Substitutions in a nanobody against a DUF503 domain-containing protein

The surface this nanobody covers on its target, a DUF503 domain-containing protein, consists of the exposed edge of a beta sheet and a helical face beside it, with hydrophobic side chains lying among many charged ones. The binder's CDR2 and adjoining framework run along the sheet, while CDR3 lies against the helix.

Target sequence: MIIYAEIECLLYESNSLKEKRSLIKKVLSKIKNDFNVSVAELDYHDLWQRTKLGIVTISNEKARAEKVIQSVLKMIDTFPELERTITEIERV

Starting nanobody: QVQLVESGGGLVQAGGSLRLSCAASGAFSGLNAMTWFRQAPGKEREFVAAVEVGRSSETYLPSVKGRFTISRDNAKNTVYLQMSSLKPEDTAVYYCGGGLSSAFYEVESINYWGQGTQVTVSS

The two are predicted to dock like this:
Amino acid sequence: MIIYAEIECLLYESNSLKEKRSLIKKVLSKIKNDFNVSVAELDYHDLWQRTKLGIVTISNEKARAEKVIQSVLKMIDTFPELERTITEIERV
Amino acid sequence: QVQLVESGGGLVQAGGSLRLSCAASGAFSGLNAMTWFRQAPGKEREFVAAVEVGRSSETYLPSVKGRFTISRDNAKNTVYLQMSSLKPEDTAVYYCGGGLSSAFYEVESINYWGQGTQVTVSS
Repeated sequence: MIIYAEIECLLYESNSLKEKRSLIKKVLSKIKNDFNVSVAELDYHDLWQRTKLGIVTISNEKARAEKVIQSVLKMIDTFPELERTITEIERV
Repeated sequence: QVQLVESGGGLVQAGGSLRLSCAASGAFSGLNAMTWFRQAPGKEREFVAAVEVGRSSETYLPSVKGRFTISRDNAKNTVYLQMSSLKPEDTAVYYCGGGLSSAFYEVESINYWGQGTQVTVSS
């Protein structure tokens, strides 16, 4: 089972591209370290207040792959600087 | 407990639009998400869109993103699916769902289902 998600977020109170990139680096590192996923920022690299993250996970069990994606979404929601807006989720 | 009733389905030509409604009644507390799924003949029920209760977060199947918009009217306890640029492959029975967990894009995670409304898109 392969699940792919693209997650768009707004970033609150970022006052520079440097502040945004620092936050995104922290978020990406936490996702990489805590979950069995591949993750990258896919778009809006030059915008202070937006990001698009791509994540993909693979498992031999459907329920495990689904739980990994849900856990990543929940972890993103723990960052008060971020608000998830539009997500795409697809089984590949 | 929670009862969901879909409406707004019908026959429409390709390129056309429909607005589906899902009216909720009963004890609505504790829902985490309101969703739309669809089932075409001979296929499994598939996720279409969801809106999370208490946040401005929307989730879509990629093939409908940009064509379909989910929205919620809390005063009416109603969720809508605005469908535009409809294609023959959108033909299906559309089901409204209510989920108590954050895993709202899987059929198995939906706690309450409506009876469905037919959408048929002709060429």

Residues are numbered sequentially along each chain, with no antibody numbering scheme. All structures and outcomes here are model predictions, and none is a laboratory measurement. Each candidate is made from, and compared with, the current lead, which at first is the starting nanobody.

1. Problem: Binder R55, in CDR2, lies against target D77 and forms a salt bridge with it, though it also sits near the positive target R84. What does R55->G do? Solution: Predicted affinity is far lower, and the model finds no reliable pose. Losing the salt bridge and packing probably outweighs any relief from repulsion.

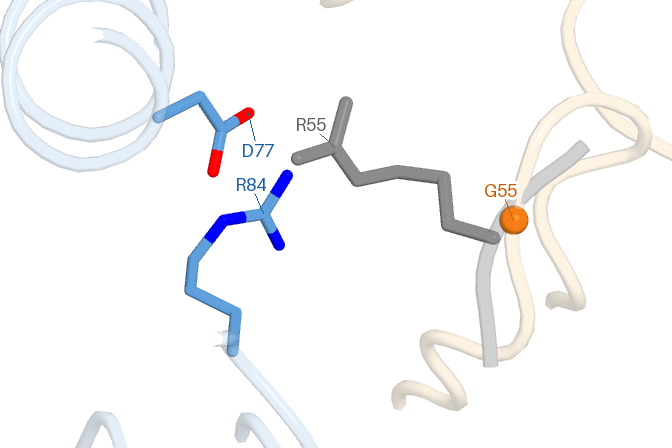
R55->G overlaid on the lead's pose near target D77 and R84, with the old side chain gray, the new one orange and target residues blue. Throughout, dashed lines are the polar contacts of just the one model drawn; only those that persist from model to model count as bonds in the text.

2. Problem: Binder S57, also in CDR2, touches target R84 and hydrogen-bonds to it. How does S57->T fare? Solution: It ranks worse, and its placement is uncertain. Threonine keeps the hydroxyl, so the added methyl group may be crowding a tight spot.

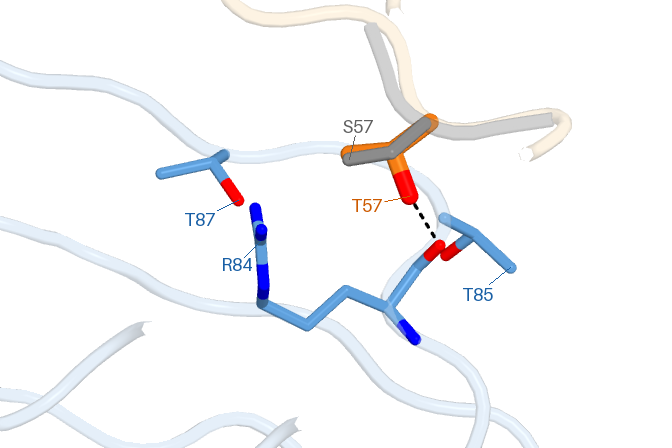
S57->T with target R84, T85 and T87.

3. Problem: Binder Y105, in CDR3, rests on target Q70 and I89 and hydrogen-bonds to the backbone of E66. What follows from Y105->R? Solution: The substitution is predicted to be strongly deleterious, leaving no dependable binding mode. A flexible, charged side chain is probably a poor replacement for a ring against isoleucine.

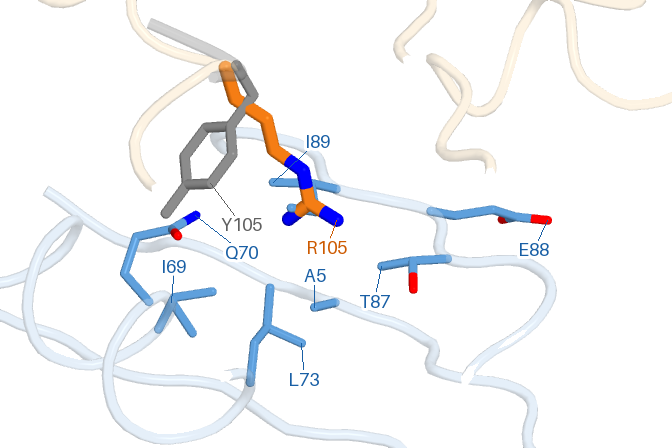
Y105->R overlaid on the lead's pose, with target residues including I69, Q70 and I89.

4. Problem: Binder E106 forms a salt bridge with target R91 while pressed against the like-charged E66. What if E106->K accompanies Y105->W, which enlarges the ring on target Q70 and I89? Solution: The candidate comes out far behind in the prediction and cannot be placed with confidence. Lysine could repel R91 and tryptophan could be too bulky, but the effects cannot be separated.

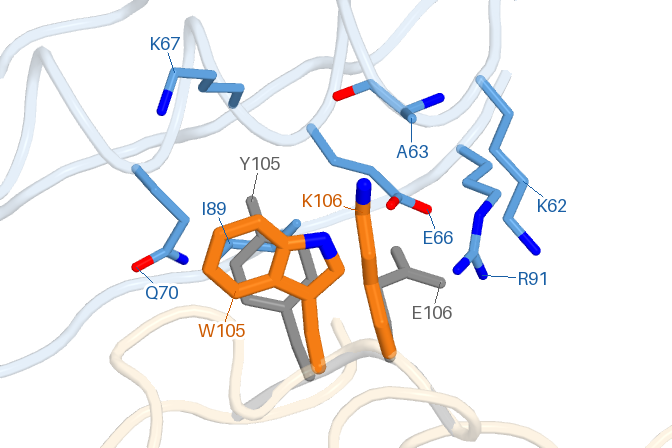
Y105->W and E106->K overlaid on the lead's pose, with target residues including E66, Q70, I89 and R91.

5. Problem: Binder T59, in CDR2, sits against target T87 and I89, between binder residues that pair with the target's backbone. What is the effect of T59->Q? Solution: By the model, this candidate is much less likely to bind, and no convincing pose emerges. Compact, beta-branched threonine favors strand geometry, which may suit this pairing better than a long amide does.

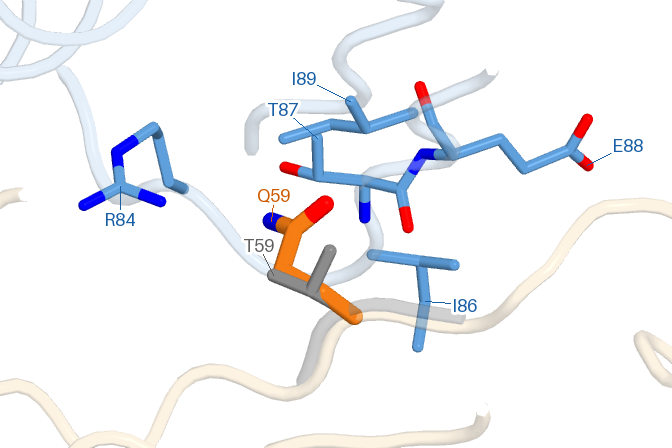
T59->Q overlaid on the lead's pose, with target R84, I86, T87, E88 and I89.

6. Problem: Binder R55 pairs with target D77, and binder S57 hydrogen-bonds to target R84. How do R55->S and S57->Q perform together? Solution: They rank far worse, with the binding mode unresolved. Losing arginine could suffice, as with glycine, although glutamine's bulk may contribute.

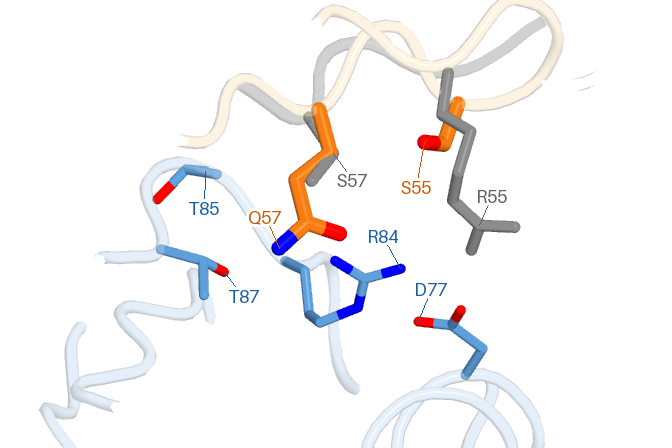
R55->S and S57->Q overlaid on the lead's pose, with target D77, R84, T85 and T87.

7. Problem: In CDR3, binder S102 only grazes target Q70, whereas binder Y105 leans on Q70 and I89. What happens with S102->R plus Y105->R? Solution: Predicted affinity falls a long way, and no trustworthy complex results. Since Y105->R already does this alone, we learn little about position 102.

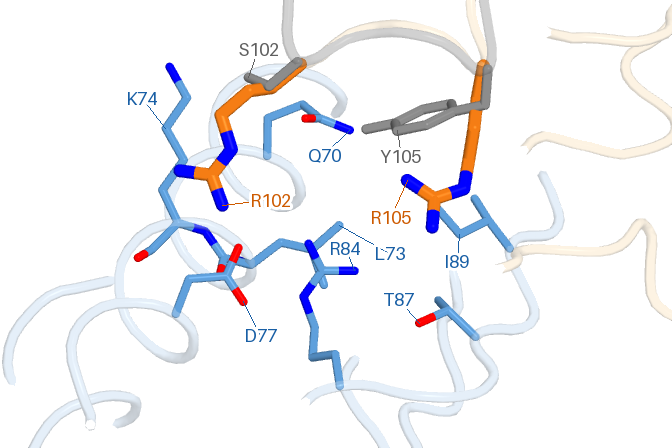
S102->R and Y105->R overlaid on the lead's pose, with target residues including Q70, K74 and I89.

8. Problem: Binder Y105 touches target E66, Q70 and I89, and binder E108 forms a salt bridge with target K62. Where do Y105->F and E108->S leave the design? Solution: The candidate comes out ahead in the prediction and becomes the current lead. F105 packs against target I3, E66, I69, Q70 and I89, with a backbone hydrogen bond to E66, while S108 has no lasting contact. Elsewhere, binder S56 gains a hydrogen bond to target E83, and binder S57 loses its own to R84. A ring without a hydroxyl plausibly settles better among the isoleucines, but this pair cannot assign credit.

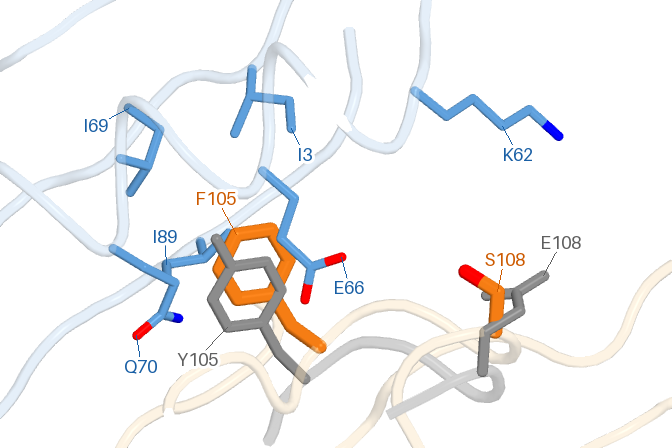
Y105->F and E108->S with target I3, K62, E66, I69, Q70 and I89.

9. Problem: Binder E106 now has a backbone hydrogen bond to target E66, still lies near that residue's negative charge, and pairs with target R91. What does E106->T bring? Solution: It is predicted to be highly deleterious, and the pose becomes unreliable. The R91 salt bridge seems to be worth more than the nearby like charge costs.

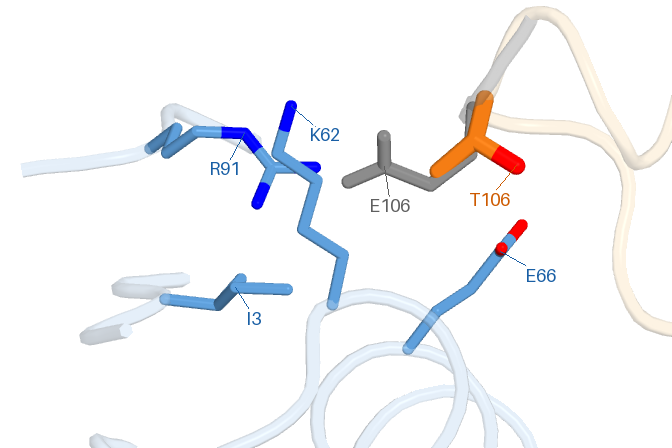
E106->T overlaid on the lead's pose, with target I3, K62, E66 and R91.

10. Problem: Binder S57 rests on target R84, and binder S102 brushes target Q70. How does the model judge S57->D with S102->N? Solution: The pair ranks much worse, without a well-defined pose. Aspartate might complement R84 in charge yet fit the space poorly, though asparagine's share in the result is unknown.

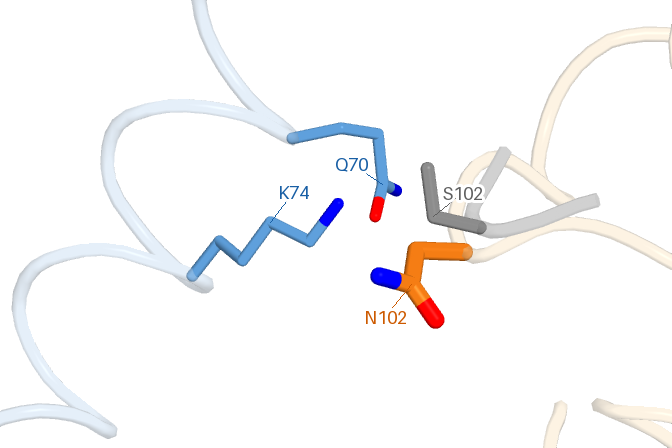
S102->N overlaid on the lead's pose, with target Q70 and K74.

11. Problem: Binder E58 makes main-chain hydrogen bonds with target T85 and T87 and touches I86, while binder T59 contacts target T87 and I89. What comes of E58->L with T59->R? Solution: Binding is far less likely, by the model, which settles on no clear arrangement. Side chains can disturb backbone pairing, and a long residue at 59 is again a suspect, but leucine is not tested separately.

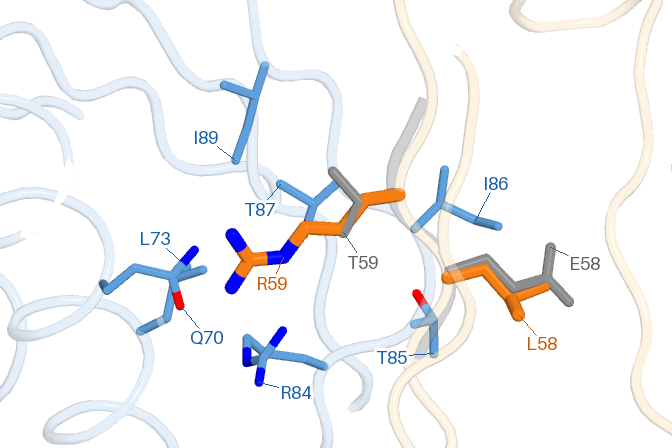
E58->L and T59->R overlaid on the lead's pose, with target residues including T85, I86, T87 and I89.

12. Problem: Binder S102 makes only glancing contact with target Q70. What does S102->D change? Solution: Predicted affinity is higher, and the candidate takes over as the current lead. D102 forms a salt bridge with target K74, and the like-charge contact between binder E106 and target E66 disappears. The gain probably comes from giving a nearly idle position a charged partner on the helix.

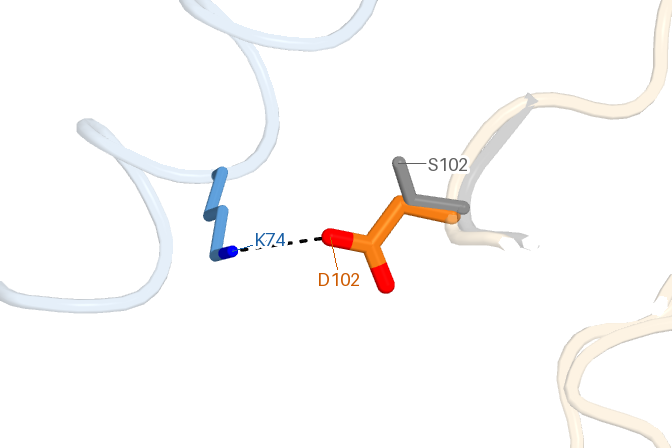
S102->D with target K74.

13. Problem: Binder S57 still touches target R84, without its original hydrogen bond. How does S57->A compare? Solution: The substitution is predicted to be beneficial and is carried into the current lead. A57 keeps the packing on R84, and binder D102 now also packs against target K74. A hydroxyl with no partner across the interface may have been a burden, whereas a methyl group fills the small space without needing one.

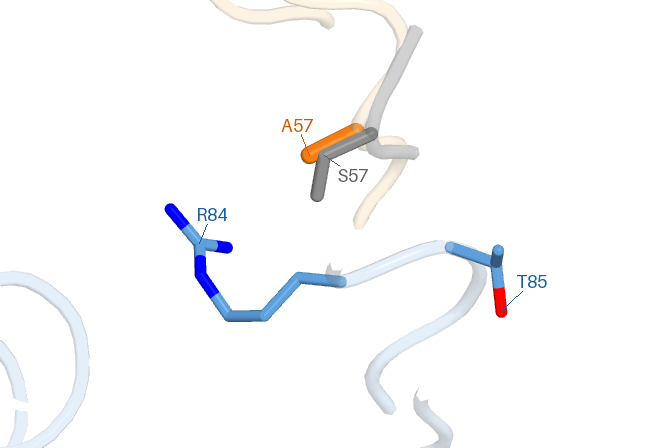
S57->A with target R84 and T85.

14. Problem: Binder A57 lies against target R84, just before the paired stretch of backbone. What is the result of A57->P? Solution: It comes out behind in the prediction. Proline still touches R84, but binder R55 gives up its salt bridge with target D77, moves away from R84 and contacts E83, while binder E58 loses its packing on target I86. The rigid ring probably distorts CDR2.

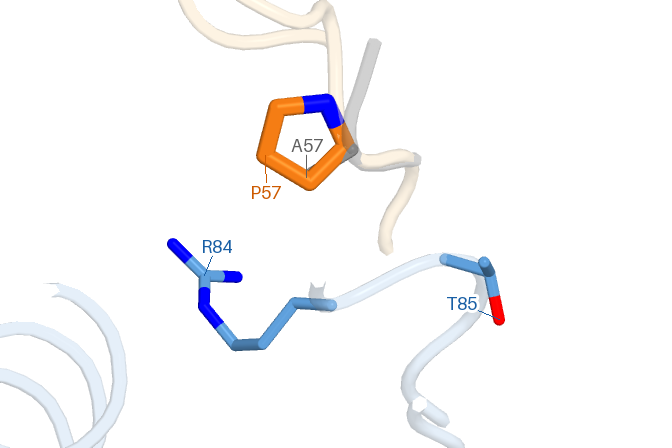
A57->P with target R84 and T85.

15. Problem: Binder E106 packs against target E66 and R91, with a backbone hydrogen bond to the former and a salt bridge to the latter. How does E106->R do? Solution: Predicted affinity is much lower, and the model cannot dock the candidate reliably. Arginine might attract E66, but it would face another positive charge in R91. Together with the threonine result, this suggests that the position needs its acid.

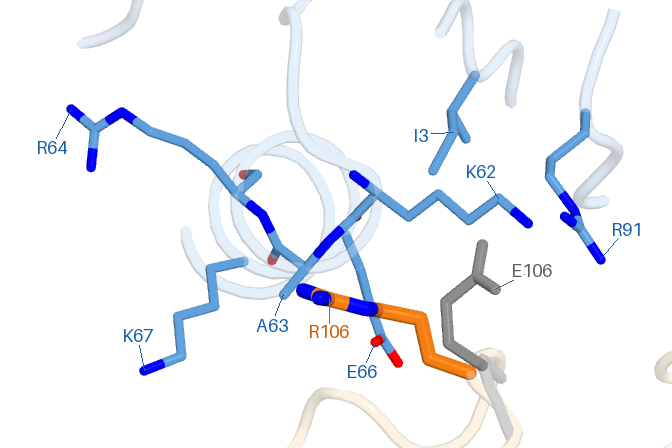
E106->R overlaid on the lead's pose, with target residues including K62, E66 and R91.

16. Problem: In the current lead, binder S109 of CDR3 hydrogen-bonds to target E66. What should we expect of S109->D? Solution: It ranks worse. D109 puts a negative charge beside E66, and binder E106 is again close to that acid. Binder A103 loses its packing on E66, F104 its backbone hydrogen bond to E66, and F105 its contact with target I69. Repulsion appears to loosen the whole loop.

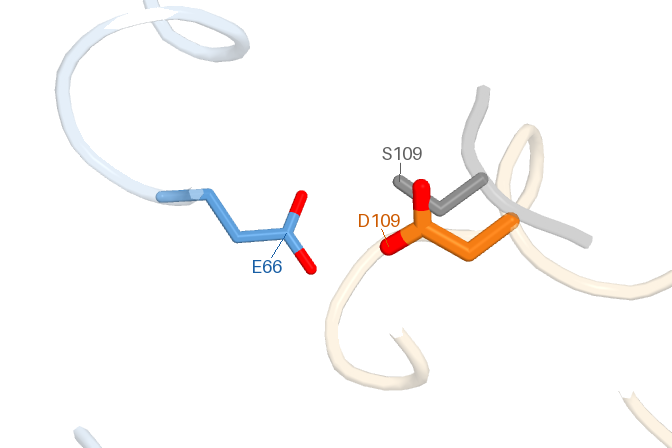
S109->D with target E66.

17. Problem: Binder F105 nestles against target I3, E66, I69 and I89. What happens when F105->Y restores the starting residue? Solution: The candidate falls far behind in the prediction. Tyrosine hydrogen-bonds to the backbone of E66 and still touches E66, I69 and I89, but the I3 contact is gone, as is binder E106's backbone hydrogen bond to E66. This isolates the hydroxyl, which seems ill suited to the hydrophobic patch, and suggests that phenylalanine contributed to the gain in candidate 8.

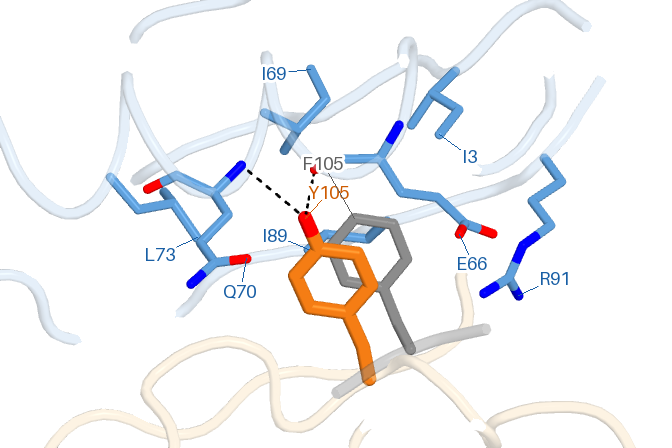
F105->Y with target residues including I3, E66, I69 and I89.

18. Problem: Binder R55 pairs with target D77, and binder F105 covers target I3, I69 and I89. How do R55->Y and F105->I fare together? Solution: The combination is predicted to be severely deleterious, with no credible pose. Tyrosine cannot form the salt bridge, and isoleucine may fill the patch less well than a ring, so either could be responsible.

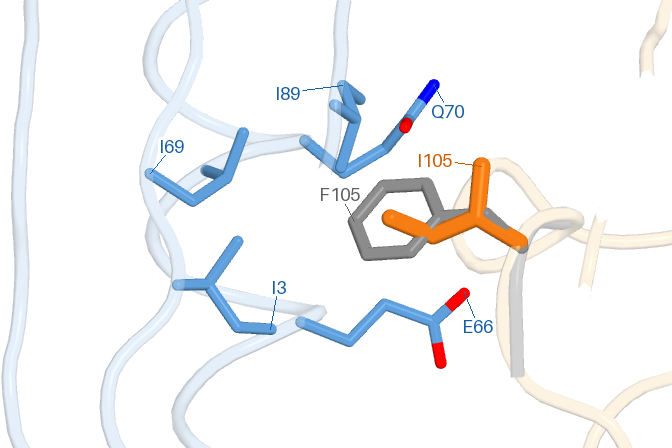
F105->I overlaid on the lead's pose, with target I3, E66, I69, Q70 and I89.

19. Problem: Binder F104, in CDR3, lies on target Q70 and makes a backbone hydrogen bond to E66. What does F104->E do? Solution: The candidate is much less likely to bind, by the model. Both contacts vanish, and E104 sits near the like-charged E66. Lost aromatic packing and added repulsion probably act together.

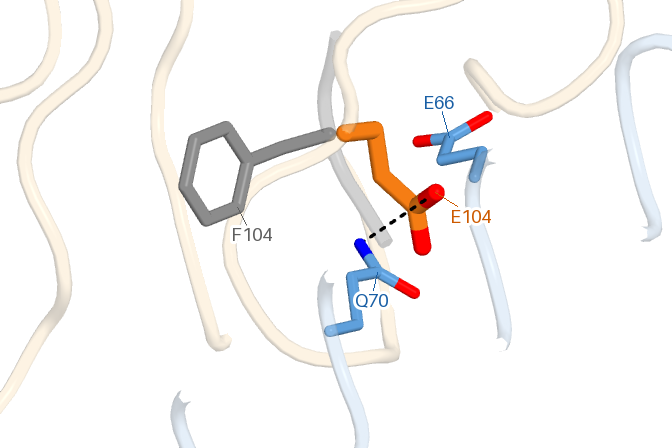
F104->E with target E66 and Q70.

The best design overall is candidate 13, carrying S57->A, S102->D, Y105->F and E108->S. It ranks far better than the starting nanobody, and its interface is predicted with confidence.

Final nanobody: QVQLVESGGGLVQAGGSLRLSCAASGAFSGLNAMTWFRQAPGKEREFVAAVEVGRSAETYLPSVKGRFTISRDNAKNTVYLQMSSLKPEDTAVYYCGGGLSDAFFEVSSINYWGQGTQVTVSS

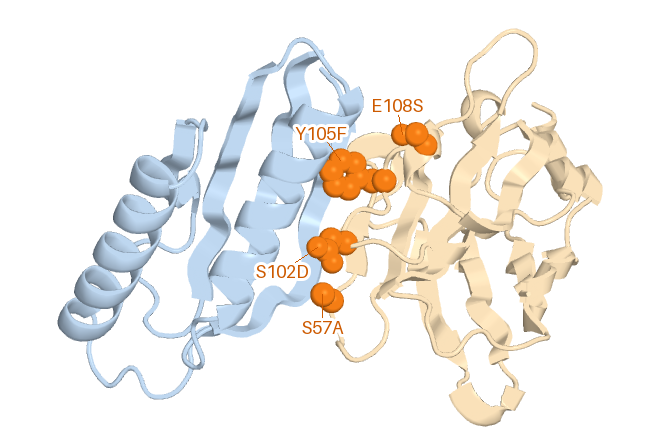
The whole final complex, with the target pale blue, the binder pale orange and the side chains that differ from the start shown as orange spheres.

Along the target's sheet edge, the predictions favor an undisturbed strand, with binder E58 and Y60 pairing their backbones with target T85, T87 and I89. They prefer compact threonine at binder position 59, alanine at 57 against target R84, and arginine at 55 to meet target D77. Binder E52 and the framework residues E44 and K65 add salt bridges, to target R84, K62 and E8/E88 respectively, although their importance is untested.

On the helical side, the predictions favor phenylalanine at binder position 105 against target I3, I69 and I89, and another at 104 on target Q70. They also favor acids at 102 and 106, facing target K74 and R91, and a small hydrogen-bond donor at 109 beside target E66. The choices to avoid, by the model, are acids at 104 or 109, a hydroxyl-bearing ring or a positive charge at 105, a branched residue or proline at 57, a long side chain at 59, and loss of the charge at 55 or 106.